Designing a minibinder against a DUF3849 domain-containing protein

The target is a DUF3849 domain-containing protein from an uncultured Oscillibacter species.

Target sequence: MNQVPYEKTRAIPLYPENARYAKTHSEIDLFRASQKANIACRDAIDAAIWTGFDGMHLPETVAKNVLAEFGPERVSHVLAATLLDKLADERISDHNLVWAKSVPMFDTGTRHYDYAIQSHPVKLDEFVTLVRKELAAEKERQSQKPSIKGRLAKNPAPGGRPKDKAHDAGAR

Starting binder: SKYTLEELEENAKKELKKITKYAKKAYKKAKKGGKKAIKALKSILSELKWLQLAFAKILKNYAASQ

Predicted starting complex, target first:
């Protein structure tokens, strides 16, 4: 019983503002905790790409393991923040750049550079594709549950309620 | 390993040739000066080092697994 579960790392929410905002609102400790988690996530992604590259490809498990440790919101944020700085790099696929633009981004000012991924851009692009595949698979698994109670109960304000009948949702 | 040594070496040559081409372009631009061009060269040289070290590790692991 000596293992610390990953749930403690995932409990740290993304801080949605820059350091100046955090300071003026007495939230600098929340900003710093989120920044440390972003840096840890970047380091884990760089390590996963390094360790997982087999000379040809990345195995799908590298994306699953990072997502399990840091959660989909933080992983998506760190990846998108990196990719939006690489808009002119033709080694990043158009599909992944479009995805990165769709990730809800928060204003971190220039501090997002502290957690920019430093892996080779082609391997980074492959990793993003694997993360997107796992996010889509997890969304598909969620849509096959009897209800969407967790998402709807926690986010009632957004209008776009999913249909209760799930035959099209099961296909997605 | 699920790949032969020949497959791994051939892919390594291909990937290193591609990044070497980018590095030559970045070097020519950086010789003309400018902070942006020098930063781009440093980034691409770091990427080249990453690939060289990655393939050295992979070929070493292949040899150890035989």
């Amino acid at each position: 019983m000596n293992q610390v579960p990953y749930e403690k790392t995932r409990a740290i929410p993304l801080y949605p503002e820059n350091a100046r905002y955090a300071k003026t609102h007495s939230e600098i400790d929340l900003f710093r905790a989120s920044q440390k988690a972003n840096i840890a996530c970047r380091d884990a992604i760089d390590a996963a790409i390094w360790t997982g590259f087999d000379g040809m490809h990345l195995p799908e498990t590298v994306a699953k393991n990072v997502l399990a440790e840091f959660g989909p919101e933080r992983v998506s944020h760190v990846l998108a923040a990196t990719l939006l700085d690489k808009l002119a790099d033709e080694r990043i696929s158009d599909h992944n750049l479009v995805w990165a633009k769709s990730v809800p981004m928060f204003d971190t000012g220039t501090r997002h550079y502290d957690y920019a991924i430093q892996s080779h851009p082609v391997k980074l692009d492959e990793f993003v594709t694997l993360v997107r595949k796992e996010l889509a698979a997890e969304k598909e698994r969620q849509s096959q549950k009897p209800s969407i109670k967790g998402r709807l109960a926690k986010n009632p304000a957004p209008g776009g309620r999913p249909k209760d009948k799930a035959h099209d949702a099961g296909a997605r | 390993s699920k790949y032969t040594l020949e497959e791994l070496e051939e892919n390594a040559k291909k990937e290193l040739k591609k990044i070497t081409k980018y590095a030559k372009k970045a070097y020519k631009k950086a010789k003309k000066g400018g902070k942006k061009a020098i930063k781009a060269l440093k980034s691409i040289l770091s990427e080249l080092k990453w690939l060289q070290l990655a393939f050295a590790k992979i070929l070493k692991n292949y040899a150890a697994s035989q």

Every structure and binding change described here is a computer's prediction rather than an experimental observation.

Does a variant with the binder mutations L8R and Y22R outperform the starting design? Prediction: no, it underperforms. Both positions lie on the first helix. Position 8 trades contact with target G55 for a hydrogen bond to the target's D54 backbone. R22 forms a salt bridge with target E90 but puts its positive charge beside target R91. Meanwhile, binder Y3 lets go of target D54 and binder E15 loses its salt bridge to target K123, so the new bonds may not cover the losses.

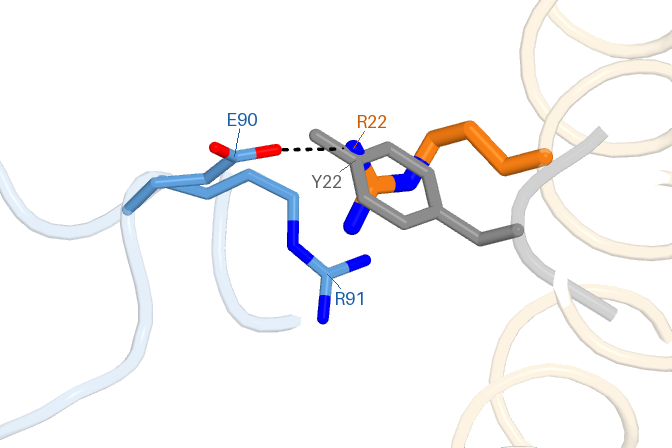
Y22R near target E90 and R91, with the old side chain gray, the new one orange and target residues blue. Only one of the repeated predictions is pictured each time, with dashes for its possible hydrogen bonds; the discussion ignores those that don't recur across predictions.

True or false: with A40K, the binder no longer binds as well as the starting design. Prediction: false; it binds better. The alanine, on the second helix, makes no lasting contact with the target. Lysine reaches a salt bridge with target D89, which apparently outweighs its closeness to the positive target R91. This variant becomes the best design so far.

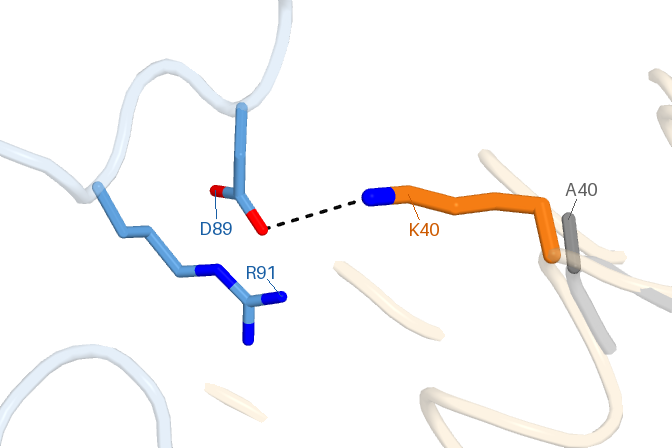
A40K with target D89 and R91.

Would a variant with N11S and Y22F be preferred over the best design so far? Prediction: no, it binds far less well. On the first helix, serine still touches target M56 but lacks the asparagine's hydrogen bond to the target's G55 backbone. Phenylalanine keeps the tyrosine's contact with target R91 but not with E90. Binder K40 also loses its salt bridge, and the cost cannot be assigned to either mutation alone.

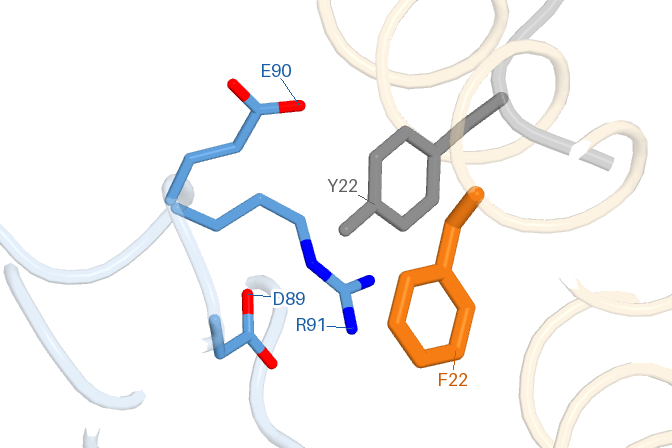
Y22F with target D89, E90 and R91.

Does the variant with L51H and K57H outperform the best design so far? Prediction: no, it underperforms badly. On the second helix, L51 rests against target H120, whereas histidine finds no stable partner. H57 still touches target W50 but gives up the lysine's hydrogen bond to that residue's backbone. Binder K40 also switches from target D89 to E90. Losing the leucine's hydrophobic contact may matter, though this pair cannot show it.

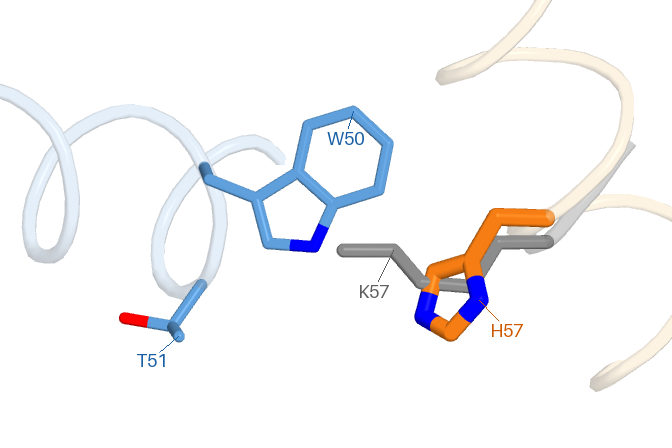
K57H with target W50 and T51.

True or false: with W50L, the binder no longer matches the best design so far. Prediction: true, it binds less well. The binder's W50, on the second helix, spreads across target I49, W50, F53, H120 and K123. Leucine reaches only the target's own W50, and neighboring binder contacts rearrange. This broad patch seems to need more surface than a leucine offers.

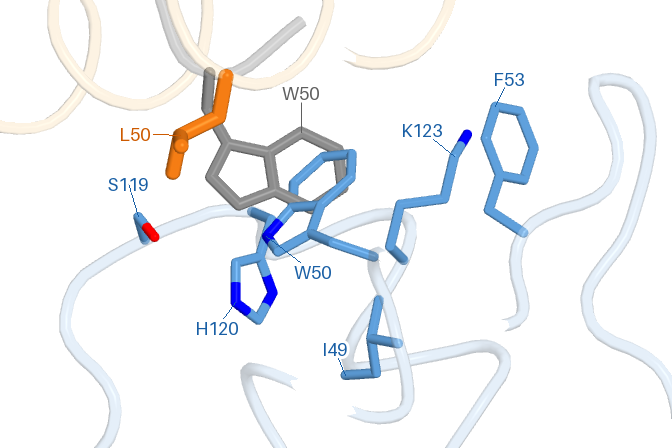
Binder W50L with target I49, W50, F53, S119, H120 and K123.

Would a variant with Y3Q and I19E be preferred for engaging the target? Prediction: yes, it binds better. In the binder's opening loop, glutamine stays against target M56 but loses the tyrosine's contact and hydrogen bond with D54. On the first helix, I19 only grazes target R91 and H120, while glutamate forms a salt bridge with R91 and a hydrogen bond to H120. An acid plausibly suits these polar neighbors, although its effect is not isolated. Both mutations join A40K in the best design so far.

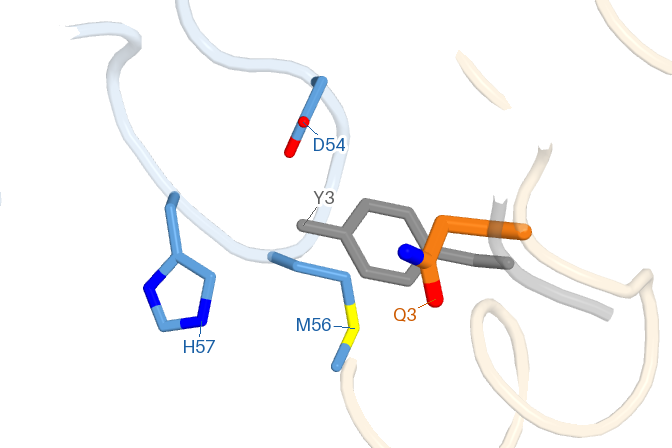
Y3Q with target D54, M56 and H57.

Does the variant with L8N and W50T outperform the best design so far? Prediction: no, it falls far short. The model cannot place it reliably on the target, so its contacts are unknown. The mutations remove the leucine beside target G55 and the tryptophan that spans target I49, W50, S119, H120 and K123. Smaller polar residues probably cannot replace that hydrophobic surface.

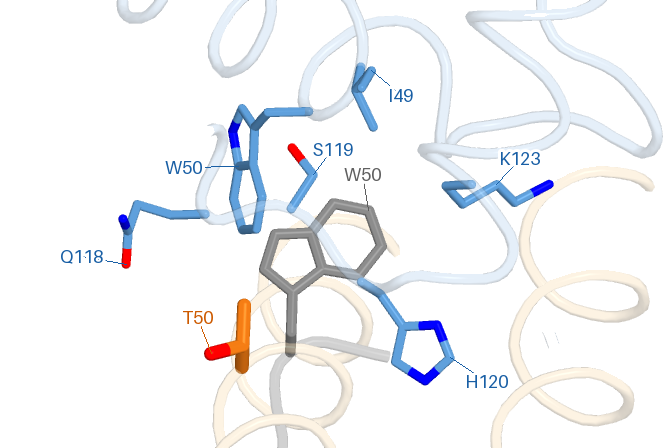
Binder W50T with target I49, W50, H120 and K123 among the surrounding residues.

True or false: with K40Y and I58L, the binder falls behind the best design so far. Prediction: true, it binds much less well. No dependable arrangement of the complex emerges. Tyrosine cannot make the lysine's salt bridge to target D89, and leucine branches differently from the isoleucine that fits against target F53, D54 and G55 from the second helix. Either change could be responsible.

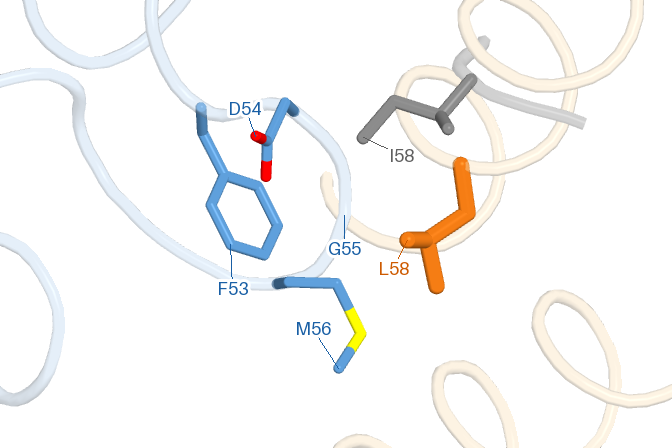
I58L with target F53, D54, G55 and M56, the variant overlaid on the earlier design's pose.

Would a variant with L8T and E47I be preferred over the best design so far? Prediction: no, it binds far more weakly. Threonine hardly reaches target G55, the leucine's partner. On the second helix, isoleucine touches target H120 and P121 but forfeits the glutamate's salt bridge to R91. Binder I58 also slips off target G55, so the design appears to loosen at both ends of the interface.

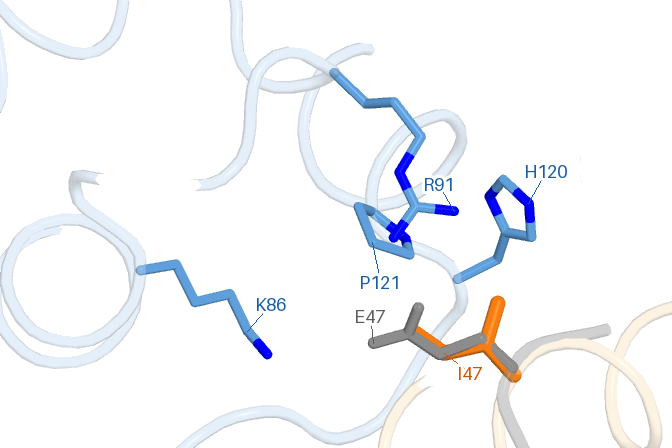
E47I with target K86, R91, H120 and P121.

Does the variant with Y22F and E47Q outperform the best design so far? Prediction: no, they perform about alike, and neither mutation is kept. Phenylalanine loses the tyrosine's hydrogen bond to target D89 but still lies against E90 and R91. Glutamine replaces the salt bridge to target R91 with a hydrogen bond and removes a negative charge near D89. A neutral polar partner may therefore satisfy R91. Seeing Y22F tolerated here also casts suspicion on N11S in the earlier pair, though the background differs.

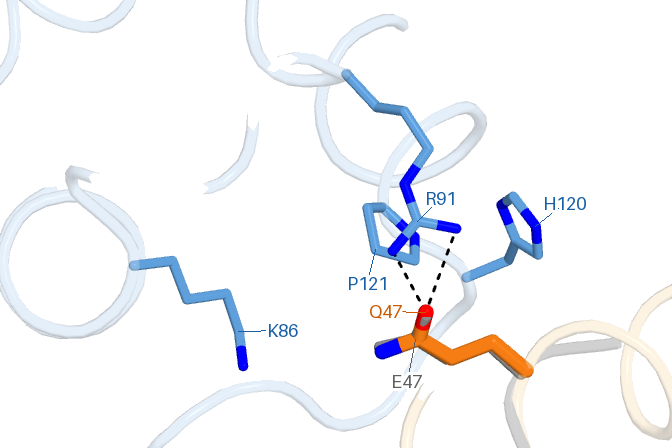
E47Q with target K86, R91, H120 and P121.

True or false: with N11Y and F55Q, the binder is weaker than the best design so far. Prediction: true, it binds less well. Y11 lies against target G55 and M56, and its hydrogen bond goes to the M56 backbone instead of G55. On the second helix, F55 covers target F53 and G55, whereas glutamine merely brushes F53. The missing aromatic contact is a plausible cause, but the tyrosine may contribute.

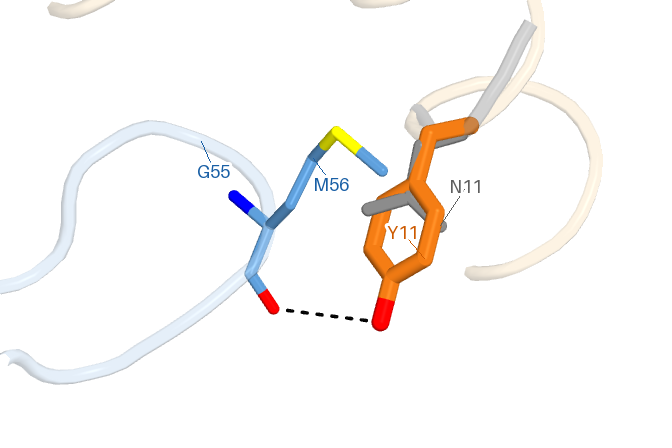
N11Y with target G55 and M56.

Would a variant with E19R and E47L be preferred for engaging the target? Prediction: no, the best design so far binds much better. The model finds no trustworthy placement for this variant. Both glutamates form salt bridges with target R91, so the mutations take away its acidic partners and probably bring a repelling positive charge close by.

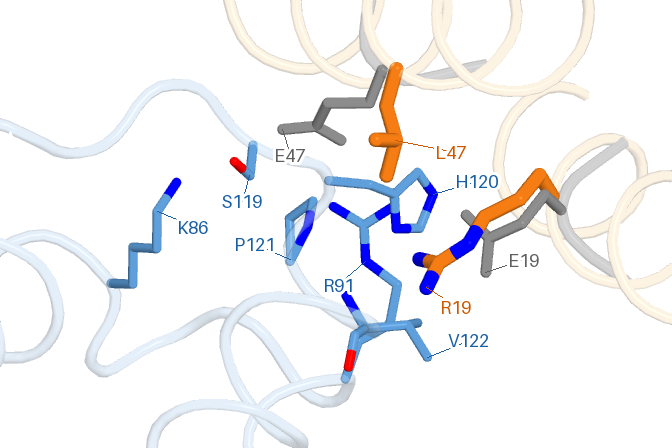
E19R and E47L with target R91, H120, P121 and their neighbors, the variant overlaid on the earlier design's pose.

Does the N11P variant outperform the best design so far? Prediction: no, it underperforms by a wide margin, and its position on the target is uncertain. Proline cannot donate the asparagine's hydrogen bond to the target's G55 backbone. It also lacks the backbone NH that a helix relies on, so it may distort the first helix.

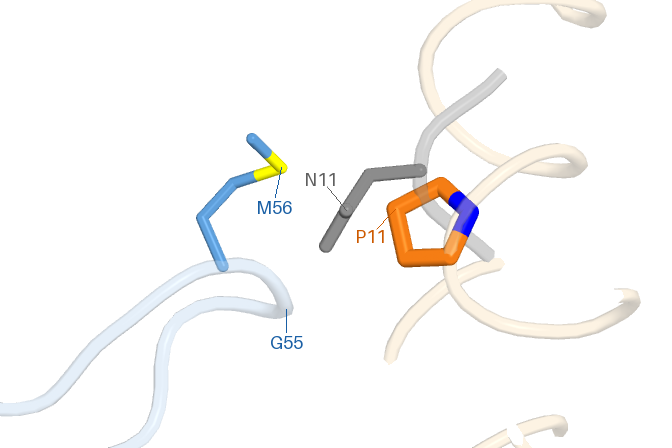
N11P with target G55 and M56.

True or false: with G34D, the binder no longer binds as well as the best design so far. Prediction: true, it binds far less well. Position 34 sits in the loop between the helices, and neither residue has a lasting target contact, so direct contacts do not explain the result. Glycine permits backbone angles that other residues resist, and replacing it might shift the helices. Binder E19 does lose its hold on target H120.

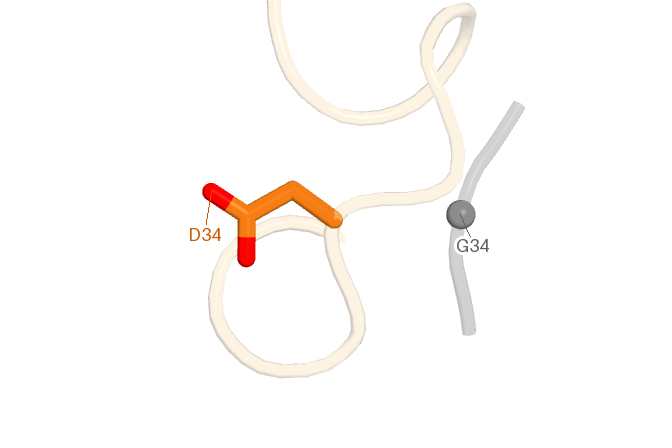
G34D, with no target residue near enough to draw.

Would a variant with E19R and K57R be preferred over the best design so far? Prediction: no, it binds much more weakly. R57 preserves the lysine's contact and hydrogen bond with target W50. R19 abandons the glutamate's bonds to target R91 and H120 and only skims V122, while binder E15 loses its salt bridge to target K123. The charge reversal is the likelier cause, though it is not tested alone.

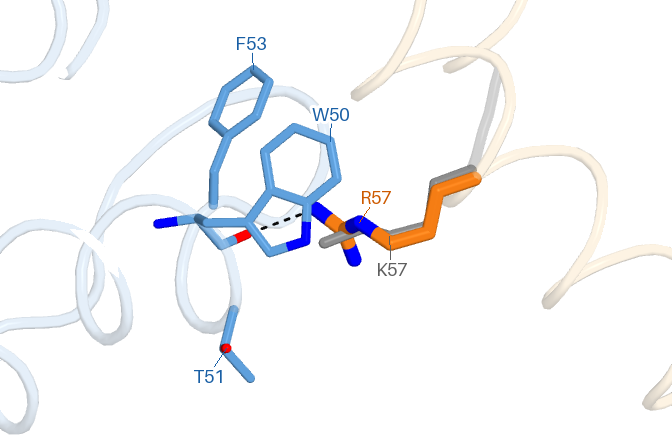
K57R with target W50, T51 and F53.

Does the K57I variant outperform the best design so far? Prediction: no, they perform about alike, and the lysine stays. Isoleucine drops the backbone hydrogen bond but remains against target W50, and binder L8 picks up target M56. That hydrogen bond seems dispensable, which points toward L51H in the earlier histidine pair.

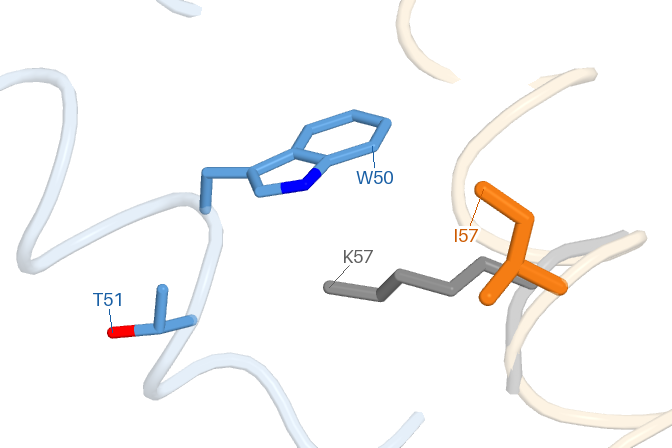
K57I with target W50 and T51.

True or false: with E47L alone, the binder trails the best design so far. Prediction: true, it binds less well. Leucine keeps target P121 and adds H120, but loses the salt bridge to R91. Hydrophobic contact seems a poor substitute for a polar bond here. The drop is milder than when E19R accompanies it, suggesting that the arginine carries a cost of its own.

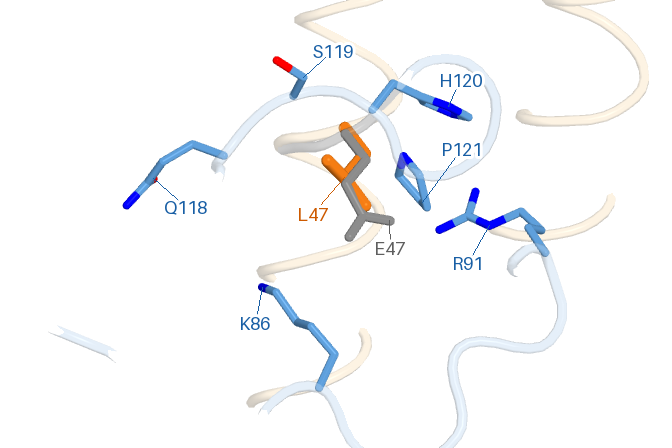
E47L with target R91, H120, P121 and their neighbors.

Would a variant with Q3Y and Y27K be preferred for engaging the target? Prediction: yes, it binds better. The restored tyrosine keeps target M56 and regains contact with D54, though without its original hydrogen bond. Position 27, on the first helix, has no stable target contact before or after. The ring's wider coverage may help, but so might an indirect effect of the lysine. Both mutations are kept.

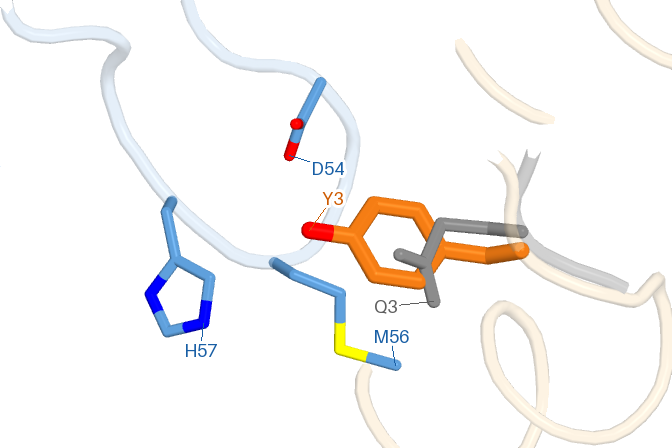
Q3Y with target D54, M56 and H57.

This variant is the best overall. It differs from the start by I19E, Y27K and A40K, its interface is modelled with confidence, and it is predicted to bind far better.

Final binder: SKYTLEELEENAKKELKKETKYAKKAKKKAKKGGKKAIKKLKSILSELKWLQLAFAKILKNYAASQ

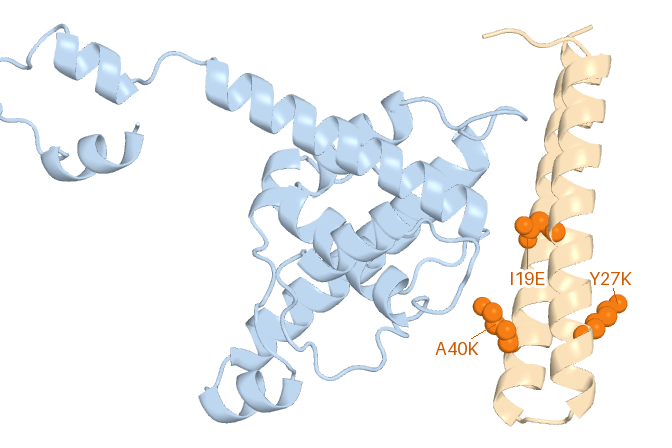
The final complex, with the target pale blue, the binder pale orange and side chains that differ from the start as orange spheres.

What does this target want from a binder? The predictions favor a large aromatic at binder position 50, spanning the patch around target I49, W50, H120 and K123, with L51 alongside. Along the target loop from F53 to M56, they favor keeping the binder's hydrophobic Y3, L8, F55 and I58 and the hydrogen-bonding N11, although most of that evidence comes from paired mutations.

Around target D89 and R91, the predictions favor complementary polar groups: lysine at binder position 40, glutamate at 19, and glutamate or possibly glutamine at 47, with an aromatic at 22. Binder E15 supplies a further salt bridge to target K123, while position 57 accepts lysine or isoleucine. The changes to avoid are a smaller residue at 50, a hydrophobic one at 47, a positive charge at 19, proline at 11, and aspartate in place of the loop glycine at 34.